The starting design is a 122-residue nanobody modelled against a DUF4224 domain-containing protein from Betaproteobacteria. It sits across a largely helical, hydrophobic surface and the loops beside it.

Target sequence: MSQTFLTQDEVRELTGRTKFKSQDHVLSVLGIEHKVRPDGSMIVLRAHVEQLLGCGTSKRPRSHEYEIDRSLM

Starting nanobody: ELQLVESGGGLVQAGGSLTVSCAASGRGGHFTINAWSRQAPGKERELVAGILSNVMTKYADTVKGRFTISRDNAKNTLYLQMNSLKPEDTAMYYCAALTTDDDDNIERHDYWGQGTQVTVSG

Backbone model:
């Protein structure tokens, strides 16, 4: 069973960061839509995180031609 | 710089099992996504299975119930256990990783291995 929102532990695992501002920055770099609670913690929908799985593995980029998958943006 | 090296491919009979591995070496930062993709001759590359940190896993419909993705963080190694193999599973299997830097210069990076061949004879 999955929760609608990621837990705080899951956000730490996803971002590799413990500080809220760092988590915010990593989520933004990854293109994951999120909101910030009044206490500074991240609100992240599981459905938004699943979008990365469709983008990061579907095509092998060439070394001099760097292509950002639009589904991550 | 991170390097990904797949191993464990080979020839196996239909109905058999095989585990492929992907060892990561070098500096890669935080691993956000680890995934296996495959490409059969004349077909487009397709996602087989992905694991997003310790948050979730996703499988292609064609492999659900037969394949299991896992990661050993201590060894920096990604696994794909393939059971009940079919000739249709014959392909080059590629390991992939999406990482972010551990320092203040937070950028995402995409890495791919060179692939390991899996051949399933019927």

Numbering runs sequentially along each chain, without an antibody scheme. In CDR1, His30 hydrogen-bonds to the target backbone, while Thr32 and Ile33 meet target leucines. CDR2 covers a patch that includes target Leu14, Val49 and Leu53. In CDR3, the backbone of Asp101 to Asp103 hydrogen-bonds to target Arg17, and Ile106 lies against target Arg17, His25, Val26 and Val29. Framework Arg45 and Trp112 reach the region around target Lys59.

Every structure and binding outcome here is a computed prediction, with no measurement behind it. Each trial is compared with the parent sequence, the best design up to that point.

## Trial 1: L52K and L98F

Binder Leu52 in CDR2 rests against target Leu14, Val49 and Leu53, and Leu98 in CDR3 touches target Leu30. The pair of edits ranks lower and is dropped. The variant has no reliable pose. Placing a charged lysine among hydrophobic side chains is a plausible cost, though the larger phenylalanine may contribute.

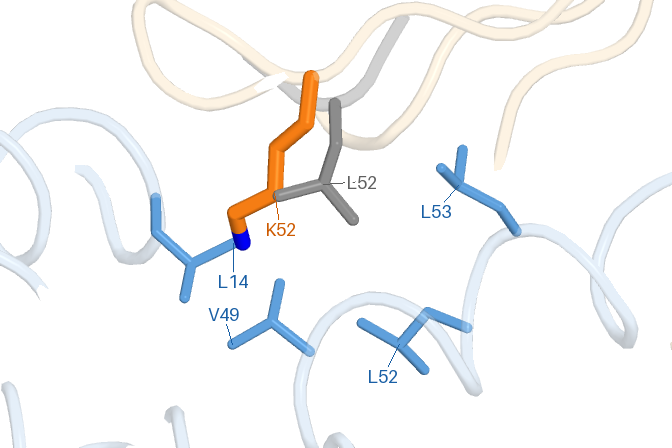
L52K laid onto the parent pose, with the old side chain in gray, the new one in orange, and target Leu14, Val49, Leu52 and Leu53 in blue. Dashes in these pictures mark polar contacts in a single prediction; the text follows the consensus of the predictions, so the two can differ.

## Trial 2: D102Y and R108F

Both edits put aromatic rings in CDR3, where Asp102 bonds through its backbone to target Arg17 and Arg108 grazes target Val29 and Leu30. The variant comes out behind in the prediction, so the parent sequence stays. It cannot be placed with confidence, and no contacts are available to explain the loss.

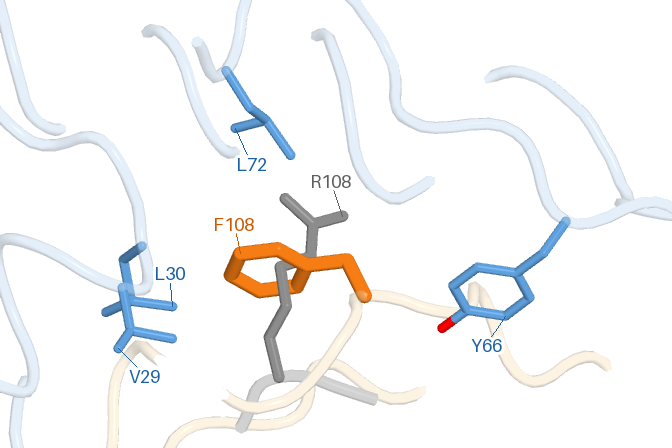
R108F laid onto the parent pose, near target Val29, Leu30, Tyr66 and Leu72.

## Trial 3: V55I

Val55 in CDR2 leans on target Glu10. Isoleucine here is predicted to improve binding and is carried forward. Ile55 keeps that contact and also reaches target Leu14, while binder Trp112 picks up target Ser58. The extra carbon probably extends the side chain to the edge of the hydrophobic patch.

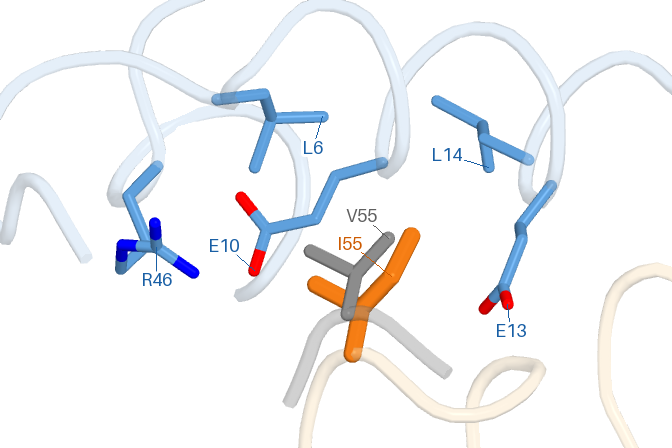
V55I with target Leu6, Glu10, Glu13, Leu14 and Arg46.

## Trial 4: L98G and R108K

In CDR3, Leu98 now touches target Leu30 and Leu52, and Arg108 lies against target Val29. This variant ranks far worse and is discarded. No dependable pose emerges. Glycine removes a hydrophobic side chain and may loosen the loop, a more drastic change than arginine to lysine, but this trial cannot separate the two.

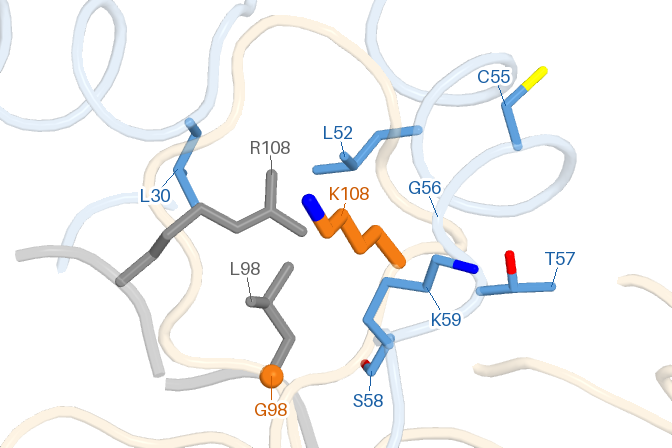
L98G and R108K laid onto the parent pose, with target Leu30, Leu52 and Cys55 through Lys59.

## Trial 5: T32V

Thr32 in CDR1 sits against target Leu30. The edit ranks higher and joins the parent sequence. Val32 touches the same leucine with much the same shape, but has a methyl group in place of the hydroxyl, which likely suits a nonpolar neighbor better.

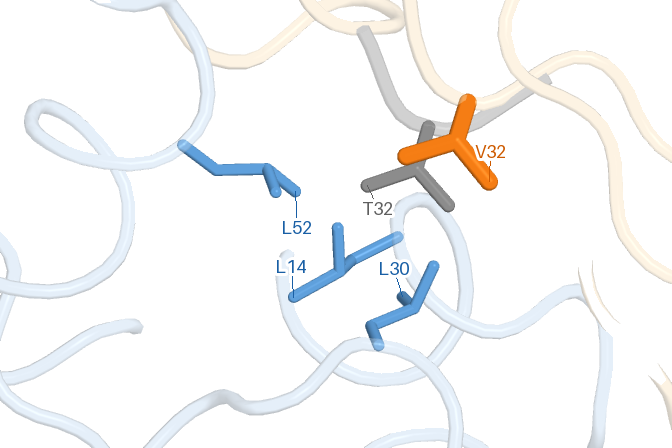
T32V with target Leu14, Leu30 and Leu52.

## Trial 6: I33A and N34E

Ile33 in CDR1 contacts target Leu52 and Leu53, while the adjacent Asn34 has no consistent partner on the target. Together the edits come out ahead in the prediction, and both are kept.

Ala33 only skims those leucines and target Cys55, and Glu34 makes no steady contact, but the pose shifts. Binder Ser37 gains a hydrogen bond to the backbone of target Gly56, binder Leu52 meets target Leu52, and binder Ala96 meets target Cys55. Binder Met56 loses target Val49. A smaller residue at 33 may let the nanobody settle differently, although neither edit is tested alone.

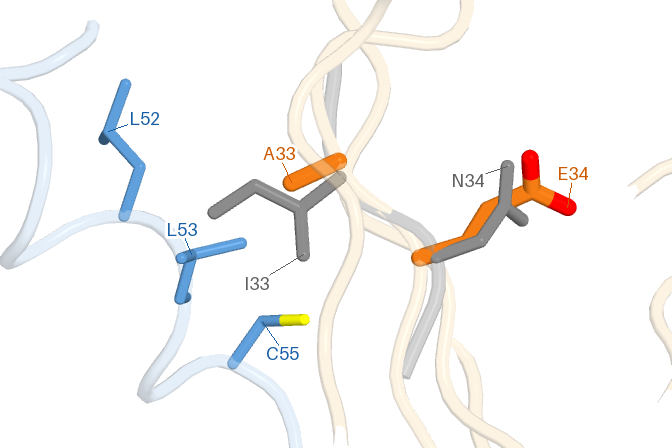
I33A and N34E with the old binder laid onto the new pose, beside target Leu52, Leu53 and Cys55.

## Trial 7: H30I and D102W

His30 in CDR1 hydrogen-bonds to the backbone of target Glu13, Leu14 and Gly16 and nestles against Thr15 and Gly16. The backbone of binder Asp102 bonds to target Arg17. The combination is predicted to impair binding and is not kept. Trp102 preserves its backbone bond, whereas Ile30 only brushes target Thr15 and Gly16. The likely cost is the histidine's hydrogen bonding, which an aliphatic side chain cannot supply.

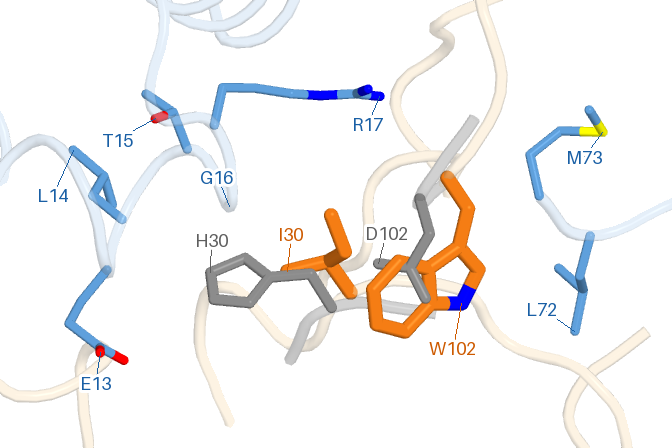
H30I and D102W with target Glu13 through Arg17, Leu72 and Met73.

## Trial 8: D110Y

Asp110 in CDR3 makes only glancing contact with target Cys55 and Arg60. With tyrosine the ranking is about the same, and the parent sequence stands. Tyr110 rests on target Cys55, and binder Ala33 gains contact with target Leu52, but these additions apparently count for little.

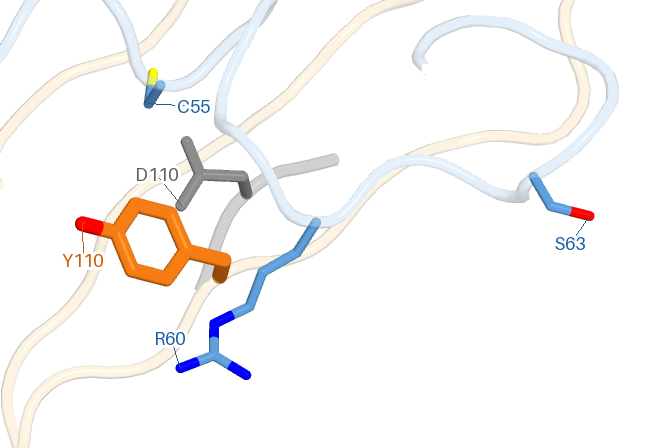
D110Y with target Cys55, Arg60 and Ser63.

## Trial 9: L52W and R108W

Binder Leu52 is surrounded by target Leu14, Val49, Leu52 and Leu53, and binder Arg108 touches target Val29. The double tryptophan variant falls far behind in the prediction and is set aside. Its pose is uncertain. An indole ring may be too large for the space at binder position 52, but either edit could be responsible.

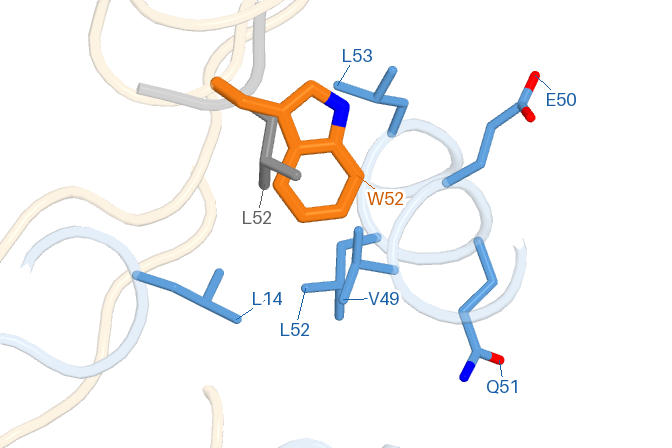
L52W laid onto the parent pose, among target Leu14 and Val49 through Leu53.

## Trial 10: M56V and D101S

Met56 in CDR2 stretches across target Arg46, Glu50 and Leu53, and Asp101 in CDR3 bonds through its backbone to target Arg17. The variant ranks worse, and neither edit is retained. Ser101 keeps the backbone bond, but Val56 reaches only target Glu50. Binder Ile55 loses target Leu6, while binder Ser53 gains a hydrogen bond to target Glu13. Valine's shorter reach is a likely cause, though the lost charge at 101 may matter too.

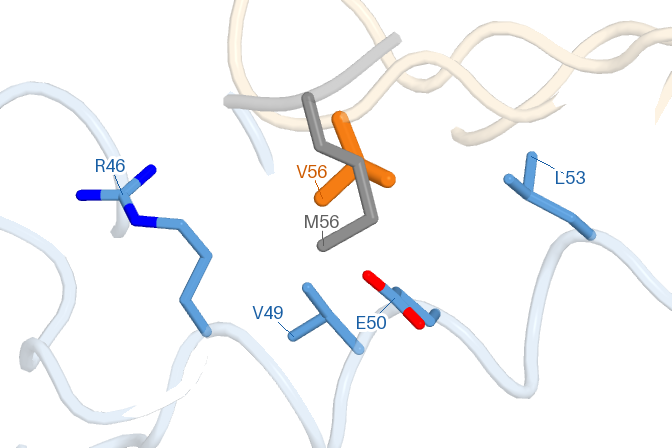
M56V with target Arg46, Val49, Glu50 and Leu53.

## Trial 11: D102W

Binder Asp102, whose backbone bonds to target Arg17, is now edited alone. The prediction is essentially unchanged, so aspartate stays. Trp102 makes the same bond, as expected for a main-chain interaction. Since trial 7 shares this parent sequence, the result points to H30I as the source of that loss.

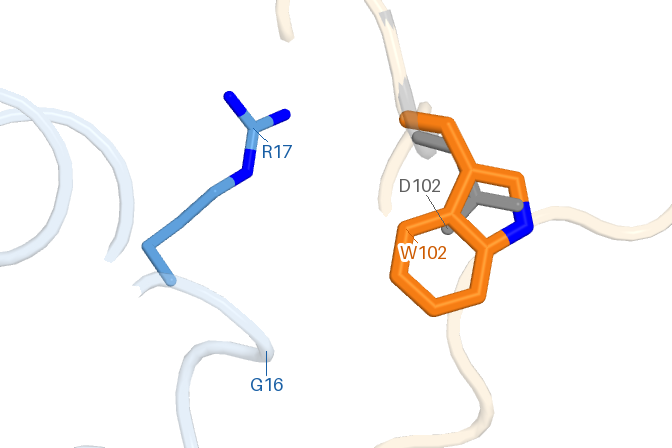
D102W with target Gly16 and Arg17.

## Trial 12: A35D

Ala35 in CDR1 lies at the fringe of target Leu53 and Cys55. Aspartate ranks about level with it and is not adopted. Asp35 touches target Gly54 and hydrogen-bonds to its backbone, and binder Leu47 also meets that glycine. However, binder Ser37 loses its bond to target Gly56, and binder Leu98 loses target Cys55. The gains and losses may simply cancel.

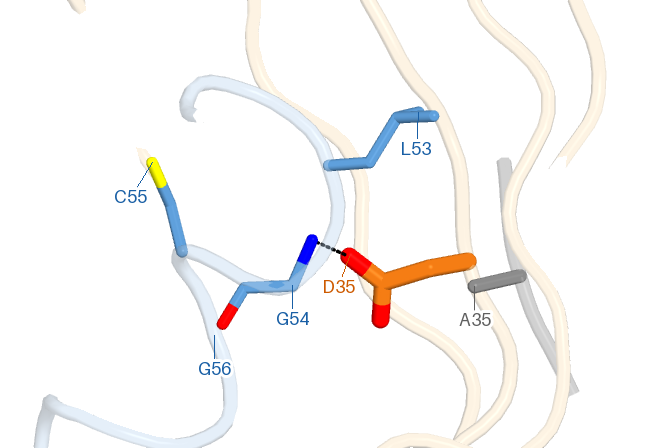
A35D with target Leu53, Gly54, Cys55 and Gly56.

## Trial 13: R108K

Arg108 in CDR3 rests against target Val29. Swapping it for lysine makes little difference to the ranking, and the parent sequence is retained. Lys108, also long and positively charged, keeps the contact. Binder Ala33 gains target Leu52, and binder Lys58 no longer presses against target Glu50. This suggests that L98G drives the large drop in trial 4, although the parent sequence differs there.

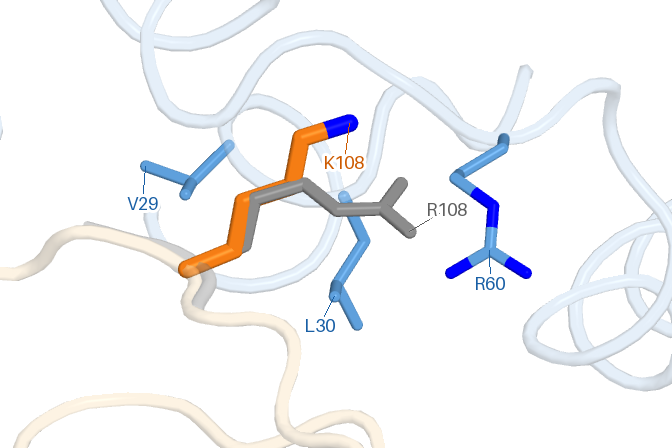
R108K with target Val29, Leu30 and Arg60.

## Trial 14: K58Y and D110N

Lys58 in CDR2 forms a salt bridge with target Glu50 and lies along both it and Leu53. Binder Asp110 grazes target Cys55 and Arg60. The variant comes out roughly even and is not carried forward. Tyr58 just brushes target Leu53, as Asn110 does target Cys55. Binder Ala96 and Leu98 lose target Cys55 and Leu30, respectively. The thinner contacts do not explain the level result, but the salt bridge appears dispensable here.

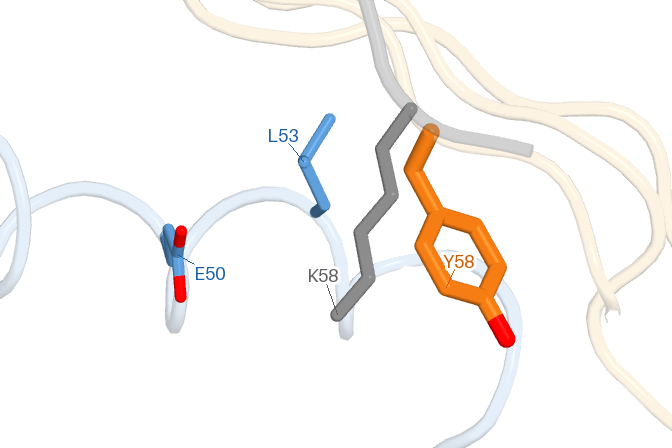
K58Y with target Glu50 and Leu53.

## Trial 15: L52I and D110L

Binder Leu52 contacts target Leu14, Val49, Leu52 and Leu53, while binder Asp110 remains at the margin near target Cys55 and Arg60. The pair ranks better and becomes part of the parent sequence.

The pose shifts. Ile52 keeps the leucine's partners except target Leu14, and Leu110 has no stable contact. Binder Met56 trades target Leu53 for Val49, and binder Ser37 and Ala96 lose their links to target Gly56 and Cys55. Isoleucine's different branching may seat CDR2 more favorably, but the contacts give no clear explanation, and the credit belongs to the pair.

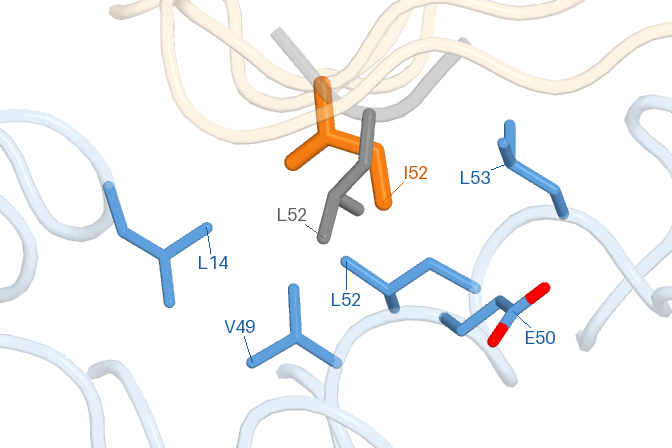
L52I with target Leu14, Val49, Glu50, Leu52 and Leu53.

## Trial 16: E34M and L98Y

Glu34 in CDR1 is just within reach of target Leu53, and Leu98 in CDR3 sits on target Leu30. These edits are predicted to impair binding and are left out. Met34 finds no steady partner, and Tyr98 leaves target Leu30, only skimming target Leu52 and Cys55. The ring may fit this spot less well than leucine does, though an effect at 34 cannot be excluded.

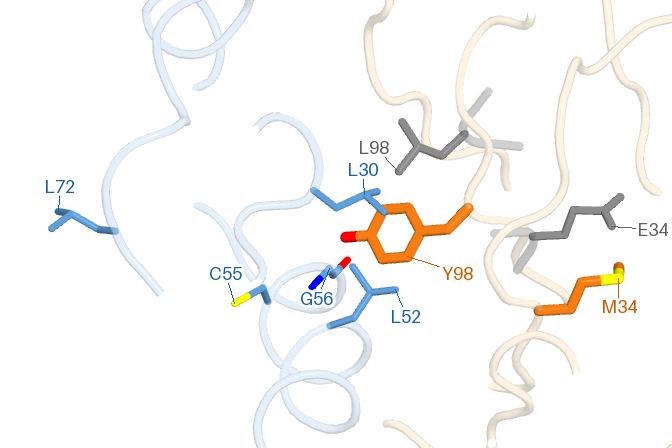
L98Y and E34M with target Leu30, Leu52, Cys55, Gly56 and Leu72.

## Trial 17: I55L and R108H

Binder Ile55 touches target Leu6, Glu10 and Leu14. Binder Arg108 now lies over target Val29 and Leu30 and hydrogen-bonds to the latter's backbone. The variant ranks much lower, leaving the parent sequence in place. Without a trustworthy pose, the cause is open: histidine may be too short to replace arginine, or leucine may fit less well than isoleucine.

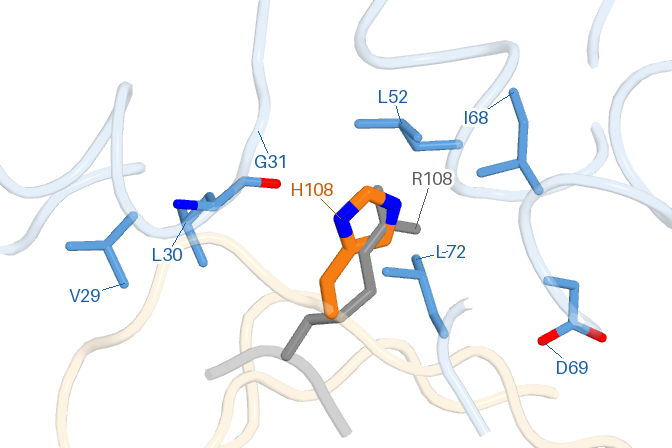
R108H laid onto the parent pose, near target residues including Val29, Leu30, Gly31 and Leu52.

## The best design

The best design overall comes from trial 15 and carries T32V, I33A, N34E, L52I, V55I and D110L. It ranks far better than the start, and its interface is predicted with confidence.

Final nanobody: ELQLVESGGGLVQAGGSLTVSCAASGRGGHFVAEAWSRQAPGKERELVAGIISNIMTKYADTVKGRFTISRDNAKNTLYLQMNSLKPEDTAMYYCAALTTDDDDNIERHLYWGQGTQVTVSG

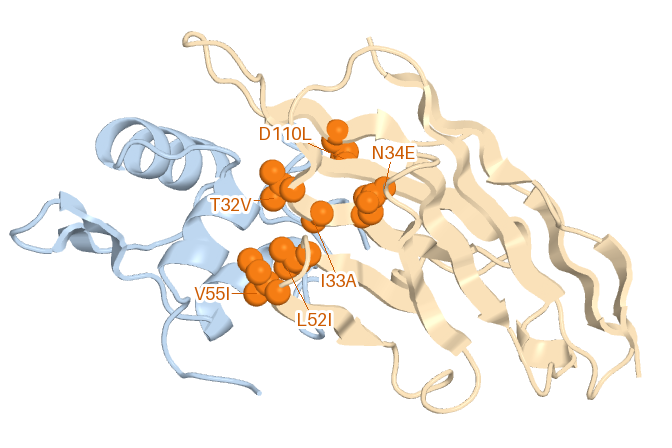
The whole final complex, with the target in pale blue, the binder in pale orange and the side chains that differ from the start as orange spheres.

## What this target wants

The predictions favor aliphatic side chains against the target's helices. In CDR2, Ile52 covers target Val49, Leu52 and Leu53, Ile55 covers target Leu6, Glu10 and Leu14, and the long Met56 spans target Arg46, Val49 and Glu50. Binder Val32, Leu98 and Thr100 gather around target Leu30, with binder Ile106 nearby on target His25, Val26 and Val29. The clearest evidence is for Val32 and Ile55, each a modest increase in hydrophobicity tested alone. Ala33 with Glu34, and Ile52 with Leu110, are supported only as pairs.

The favored polar contacts mostly involve backbone. Binder His30 bonds to the main chain of target Glu13, Leu14 and Gly16, and the main chain of binder residues 101 to 103 holds target Arg17. A long basic residue suits binder position 108, where arginine reaches the backbone of target Leu30. Binder positions 35, 58, 102 and 110 tolerate at least some substitutions.

The predictions argue against giving up the binder's hydrogen bonding at 30. Variants with lysine or tryptophan at 52, leucine at 55, valine at 56, glycine or an aromatic at 98, or a ring at 108 also rank lower. Each of these comes with a second edit, so they are changes to treat with caution, with their individual costs unresolved.